Student: What surface does this antibody Fv cover on its target, a tetratricopeptide repeat protein from Lysinibacillus?

Target: MLKNLEQLILSGNFKDAEALYHKIDFQQFHDQLISIAYDNSNILYYTFLHYLLIKEESVELHNLAFSLFVNALTPIEGAYHCALFHAERLVALTNEQDPETLEHLLFLSEVPDKLVSNEKALETCHKILALDPGNKYAKETFKKLAKKK

Starting antibody: VH: EVQLLESGGGLVQPGGSLRLSCAASGFPFRGIFMSWVRQAPGKGLEWVSSILDFLGMTYYADSVKGRFTISRDNSKNTLYLQMNSLRAEDTAVYYCARPDDSSSRGYRLNLVWGQGTTVTVSS VL: QAVLTQPASLSASPGASASLTCTLRSGINVGGYGIYWYQQKPGSPPQYLLRYRSDSNKQQGSGVPSRFSGSKDASANAGILLISGLQSEDEADYYCMINDNMQLVFGGGTKLTVL

Structure prediction before any mutation:
Amino acid sequence: MLKNLEQLILSGNFKDAEALYHKIDFQQFHDQLISIAYDNSNILYYTFLHYLLIKEESVELHNLAFSLFVNALTPIEGAYHCALFHAERLVALTNEQDPETLEHLLFLSEVPDKLVSNEKALETCHKILALDPGNKYAKETFKKLAKKK
Amino acid sequence: EVQLLESGGGLVQPGGSLRLSCAASGFPFRGIFMSWVRQAPGKGLEWVSSILDFLGMTYYADSVKGRFTISRDNSKNTLYLQMNSLRAEDTAVYYCARPDDSSSRGYRLNLVWGQGTTVTVSS
Amino acid sequence: QAVLTQPASLSASPGASASLTCTLRSGINVGGYGIYWYQQKPGSPPQYLLRYRSDSNKQQGSGVPSRFSGSKDASANAGILLISGLQSEDEADYYCMINDNMQLVFGGGTKLTVL
């Protein structure tokens, strides 16, 4: 099944790929997509996610798209810019009330492309800590950035 | 330069526990897929576990599931392997490994390896 | 049934070529995988050599001589590491690896002897 799905995606047969997508558990699909993209950095794996998103937008598909760009498709030029797009959409969809989606912006503040400024990262830490005062990631990021000034 | 330094190996009785560490330096630690691979004396390479940075997704070989736990502490640039319920067949040199990517554009499992730390499980 | 099978040993003369095979078990197809190759000398950790998925999708490791190359034999369901112009320093253990659903799978390794 994994290799059939990959074959359909890589040949652009998204209609049949979608039929297979609906037959498997989302977490299984998530893990499989990350795995095949990590071995073969092809933009078609993202393009299939975009096809699905156009039909029915969801937080879980945006999270997968973000994960795909920051974990598997990093060799593609512009991958972190694509990840930022999905992170910002996630923050909007959750009305800035979900610490996990805000953490995506913290992650992007640490990548070499400097897509999220230190100023924005500190602001994001504050928002996360207001929602989740015990958040270790926000605390550590705040300490790191305050030390740099 | 880029270094992976494993530690925490030693002699332990069957059923015991050890915690391995891998200190990473000379490269950005965030965004890096990290793995443990082991090699028993006179034997081949066996993948043990991997961890992605984002979401902390973890993967385990069937031989260690439920006994070993991989983790990372990004504030210390350190990868860990907690090994519980150790068995004689866990005796090996344990290597820490990561993609050879001098930028966030790492990809293809072109692994760079540490020097390893030896775990011996013996009565 | 091992996922990846490599012959345990192979001998070849200096200046000759060695063809090291990495055979996938029935039920999985070599065409769907990038094949990673590692060299290991006694007392040292493995070192990455190259990855081969296809002629248009391959990578040579940094500093790895062009006399090391990868290919596939689809009829044998195998990845192949070719070492041409064998030198005495090529004597080592060679491992293949694939990524199968975030499970990294190594072959058993081939000990190459250069006589």

Tutor: It covers several helices and their connecting loops, where aromatic side chains lie among acidic and polar ones. Every structure and binding outcome here comes from computation rather than experiment. Numbering is sequential along each chain, and the baseline is the best design so far.

Student: Does glycine in place of heavy-chain Tyr107 outperform the starting antibody?

Tutor: Yes, it is predicted to, and becomes the baseline. Both residues only graze target Tyr38 from CDR-H3. Elsewhere, heavy-chain Tyr59 gains a hydrogen bond to target Asp31, and light-chain Met102 packs against that aspartate. Removing a little-used ring may let other loops settle.

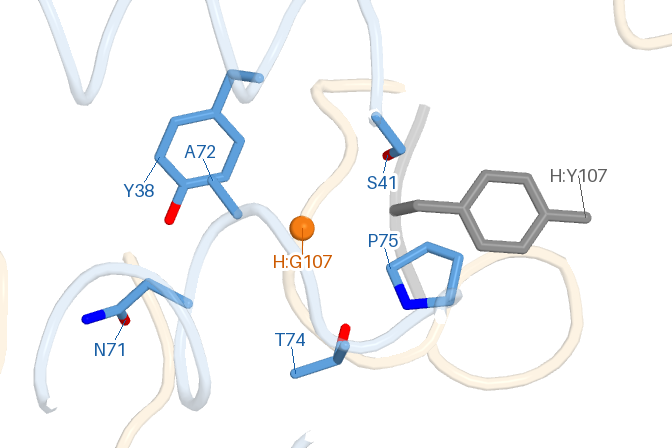
Glycine in place of heavy-chain Tyr107 near target Tyr38 and Thr74, with the old side chain gray, the new orange and target residues blue. Here and below, any dashes link polar atoms that lie close in one sampled model; a bond that most other predictions lack is treated as absent in the text.

Student: What happens to affinity with tryptophan in place of heavy-chain Phe33?

Tutor: Predicted affinity holds steady, so phenylalanine stays. Tryptophan rests against target Tyr38, which phenylalanine only brushes, but the larger ring in CDR-H1 brings no clear benefit.

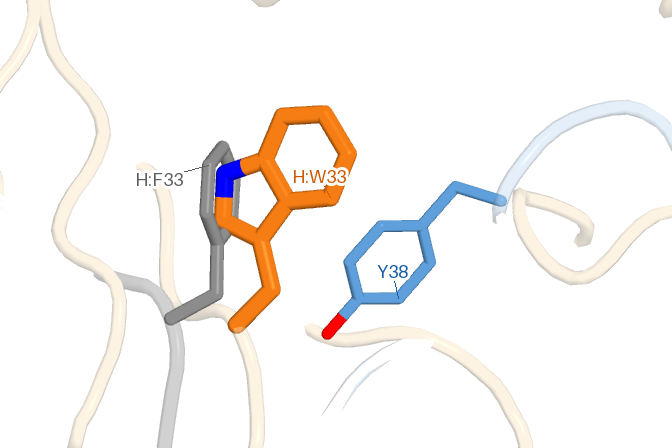
Tryptophan in place of heavy-chain Phe33, beside target Tyr38.

Student: How would aspartate in place of light-chain Tyr33, with arginine in place of light-chain Met102, change the interaction?

Tutor: It is expected to weaken greatly, so neither is kept. The tyrosine lies against target Lys3, and the methionine against target Asp31, Ile34, Ser35 and Tyr38. Charges may disrupt that packing, but the variant has no reliable modelled placement, and neither mutation can be blamed alone.

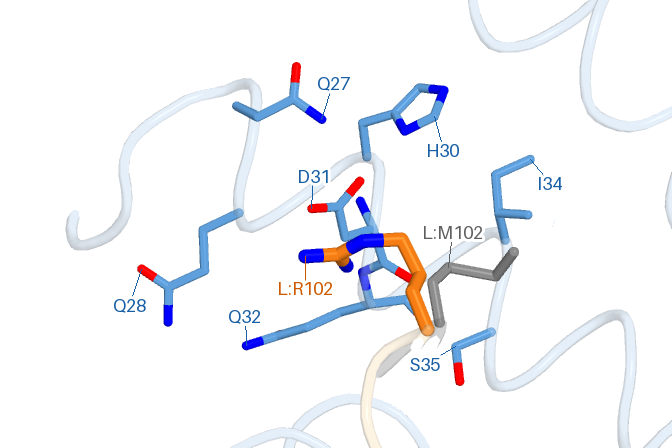
Arginine in place of light-chain Met102, overlaid on the earlier pose near target Asp31, Ile34 and Ser35.

Student: Does tyrosine in place of heavy-chain Met57 beat the baseline?

Tutor: Yes, in the prediction, and it carries forward. Both side chains pack against target Gln27 and His30 from CDR-H2. A rigid ring with a polar tip may suit these neighbours better, though new packing elsewhere, including heavy-chain Leu109 against target Tyr38, could contribute.

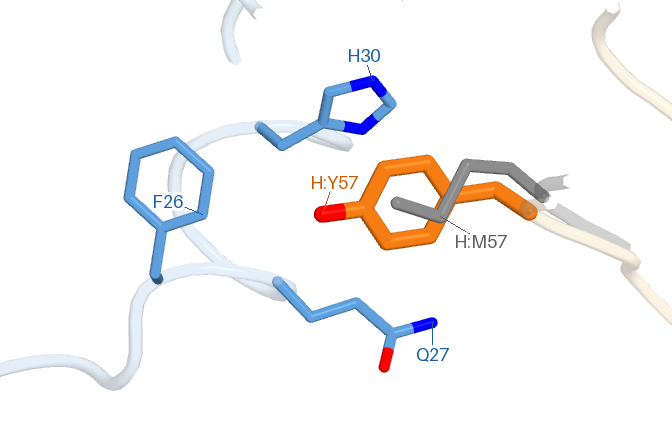
Tyrosine in place of heavy-chain Met57, near target Gln27 and His30.

Student: What does asparagine in place of heavy-chain Phe54 do to affinity?

Tutor: Computed affinity falls, and the baseline stands. This CDR-H2 ring sits against target His104 and Phe107, whereas asparagine only skims target Glu100 and Tyr137. A small amide probably cannot replace packing between aromatic rings.

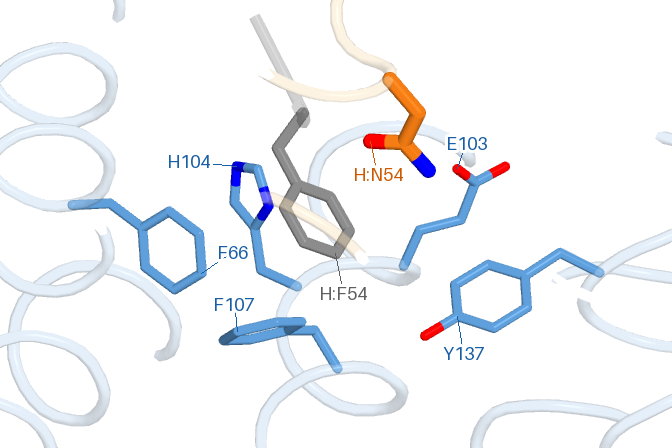
Asparagine in place of heavy-chain Phe54, near target His104, Phe107 and Tyr137.

Student: How would aspartate in place of heavy-chain Phe33 affect binding?

Tutor: Predicted binding weakens sharply, so it is dropped. Phenylalanine lightly touches target Tyr38 and Asn71, while aspartate hydrogen-bonds to that tyrosine. The bond may not repay the cost of stripping water from a charge. Heavy-chain Phe29 also loses its packing against target Tyr80 and Val111.

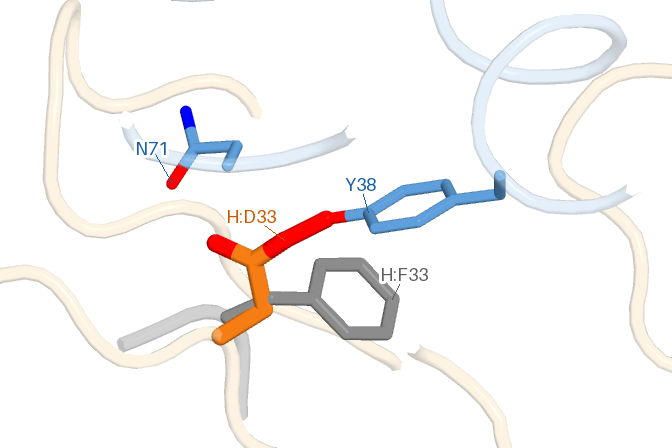
Aspartate in place of heavy-chain Phe33, near target Tyr38 and Asn71.

Student: Does glutamine in place of heavy-chain Tyr57, plus valine in place of heavy-chain Arg105, outperform the baseline?

Tutor: No, predicted performance is on par, and neither is adopted. Glutamine gives up target Gln27 but stays against target His30, adding a hydrogen bond. Valine meets target Ser41, whereas arginine meets target Pro75. The mutations could each be neutral or could offset one another.

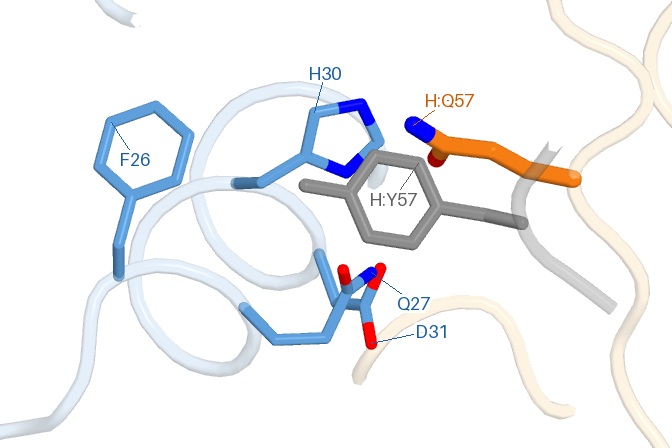
Glutamine in place of heavy-chain Tyr57, near target Gln27 and His30.

Student: What happens to affinity with phenylalanine in place of light-chain Asp100?

Tutor: Modelled affinity stays level, so aspartate remains. It grazes target Leu2 and Ser35 from CDR-L3, and phenylalanine grazes only the serine. The position seems too peripheral for a ring to help.

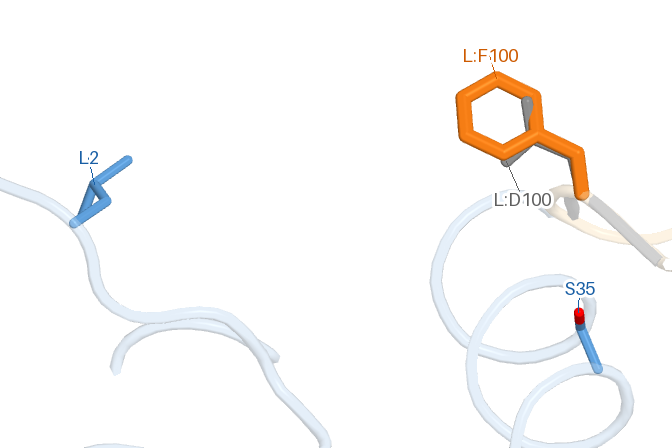
Phenylalanine in place of light-chain Asp100, near target Leu2 and Ser35.

Student: How would histidine in place of light-chain Met102 change the interaction?

Tutor: It is predicted to weaken it, so methionine stays. Histidine keeps the packing against target Asp31, Ile34 and Ser35 and adds hydrogen bonds, but loses target Tyr38, and the antibody shifts. A flexible, nonpolar side chain may follow this helix more closely.

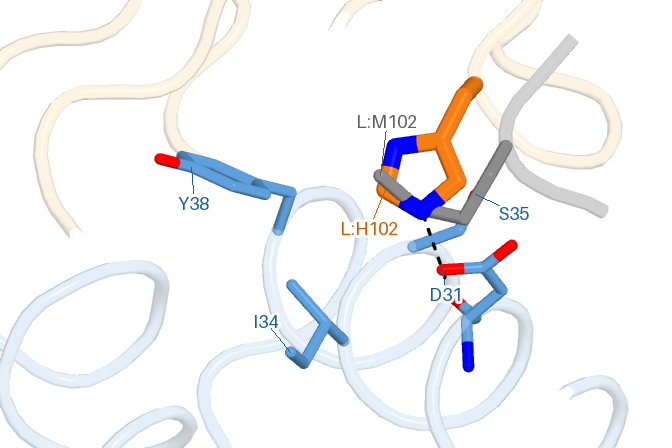
Histidine in place of light-chain Met102, along target Asp31, Ile34, Ser35 and Tyr38.

Student: Is tryptophan in place of heavy-chain Tyr59 an improvement?

Tutor: No, it is computed to underperform and is set aside. Tyrosine both packs against target Asp31 and hydrogen-bonds to it. Tryptophan extends the packing to target His30 but loses the bond, suggesting that the hydroxyl matters. Heavy-chain Arg30 also loses its salt bridge to target Glu110.

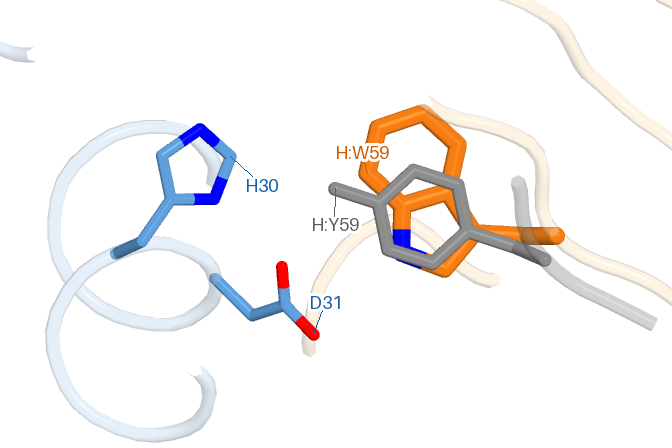
Tryptophan in place of heavy-chain Tyr59, near target His30 and Asp31.

Student: How does affinity respond to asparagine in place of light-chain Met102?

Tutor: Predicted affinity falls, leaving the baseline unchanged. Asparagine hydrogen-bonds to the backbone of target Asp31, but of methionine's packing partners it retains only target Ser35. As with histidine, polar bonds apparently fail to make up for lost nonpolar contact.

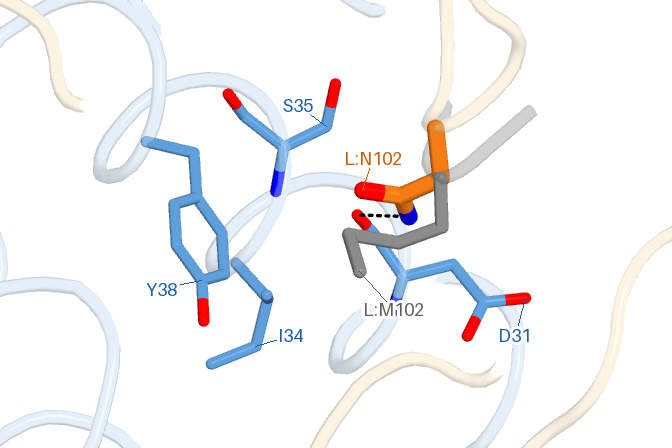
Asparagine in place of light-chain Met102, along target Asp31, Ile34, Ser35 and Tyr38.

Student: How would alanine in place of heavy-chain Phe33 alter binding?

Tutor: Binding is expected to weaken, so phenylalanine is retained. Alanine packs against target Tyr38, which the ring only brushes, so direct contacts do not explain this. Since tryptophan is tolerated, while alanine and aspartate both cost heavy-chain Phe29 its packing, aromatic bulk may support the shape of CDR-H1.

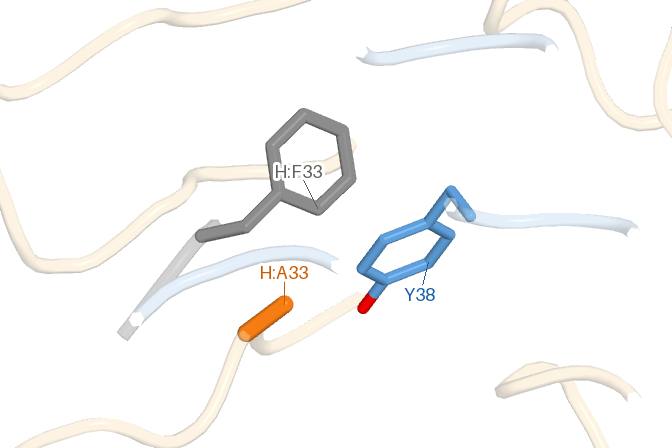
Alanine in place of heavy-chain Phe33, beside target Tyr38.

Student: Does glycine in place of heavy-chain Leu55, with aspartate in place of light-chain Gly32, outperform the baseline?

Tutor: Yes, it is predicted to, and both carry forward. The new glycine gives up leucine's packing against target Asn63, while neighbouring heavy-chain Phe54 gains a backbone hydrogen bond to that residue and packing against target Val70. The light-chain glycine only skirts target Glu6 and Asp39; aspartate rests against target Lys3, though close to the like charge of target Glu6. A more flexible CDR-H2 or the lysine contact could help, but the variant does not separate them.

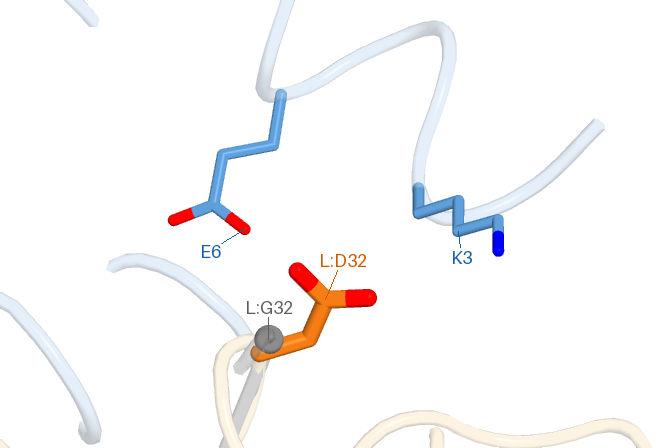
Aspartate in place of light-chain Gly32, near target Lys3 and Glu6.

Student: What happens to affinity with asparagine in place of heavy-chain Arg30?

Tutor: Modelled affinity drops, so arginine stays. It lies against target Phe107 and Tyr137, while asparagine reaches only the tyrosine, and heavy-chain Phe54 loses target Val70. Arginine's length probably helps it span both rings.

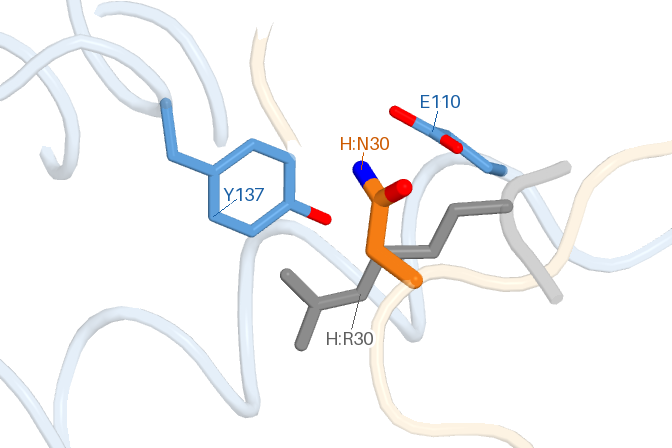
Asparagine in place of heavy-chain Arg30 near target Glu110 and Tyr137, with the earlier antibody overlaid on the new pose.

Student: How would glutamate in place of light-chain Asp32 change the interaction?

Tutor: The prediction is little change, so aspartate remains. Glutamate leaves both target Lys3 and the like charge of target Glu6, only brushing target Gln7 and Asp39. Lost contact and relieved repulsion may balance.

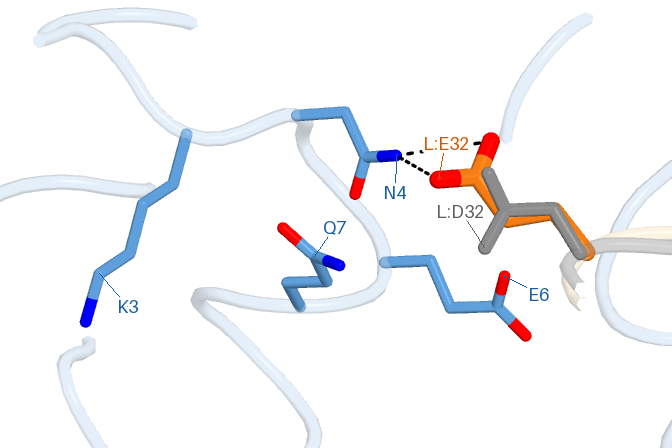
Glutamate in place of light-chain Asp32, near target Lys3, Glu6 and Gln7.

Student: Which design ranks best overall?

Tutor: The one with heavy-chain Gly55, Tyr57 and Gly107 and light-chain Asp32. It is predicted to bind far better than the start, with a confidently modelled interface.

Its sequence: VH: EVQLLESGGGLVQPGGSLRLSCAASGFPFRGIFMSWVRQAPGKGLEWVSSILDFGGYTYYADSVKGRFTISRDNSKNTLYLQMNSLRAEDTAVYYCARPDDSSSRGGRLNLVWGQGTTVTVSS VL: QAVLTQPASLSASPGASASLTCTLRSGINVGDYGIYWYQQKPGSPPQYLLRYRSDSNKQQGSGVPSRFSGSKDASANAGILLISGLQSEDEADYYCMINDNMQLVFGGGTKLTVL

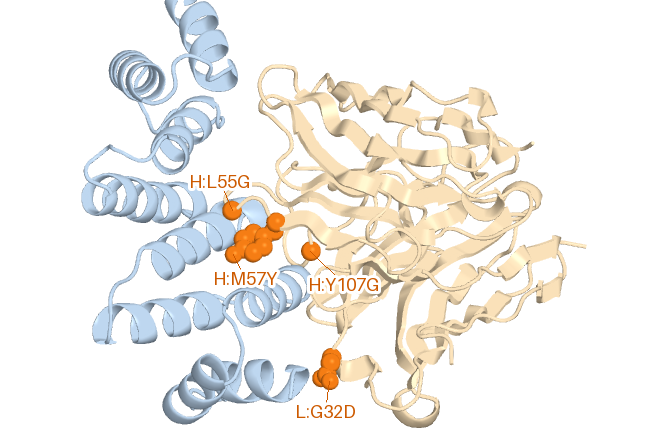
The whole final complex, with the target pale blue, the antibody pale orange and side chains that differ from the start as orange spheres.

Student: What does this target want from a binder?

Tutor: Around target Phe107, the predictions favor an aromatic ring at heavy-chain 54 and the long arginine at heavy-chain 30. Along the helix bearing target Asp31 and Tyr38, they favor a hydrogen-bonding tyrosine at heavy-chain 59 and a flexible, nonpolar methionine at light-chain 102. They also prefer an aromatic at heavy-chain 33, tyrosine over methionine at heavy-chain 57, and glycine over tyrosine at heavy-chain 107. Heavy-chain Gly55 and light-chain Asp32 are supported only as a pair.

They disfavor small or acidic residues at heavy-chain 33, short amides at heavy-chain 30 and 54, tryptophan at heavy-chain 59, and polar replacements at light-chain 102, even those that add hydrogen bonds.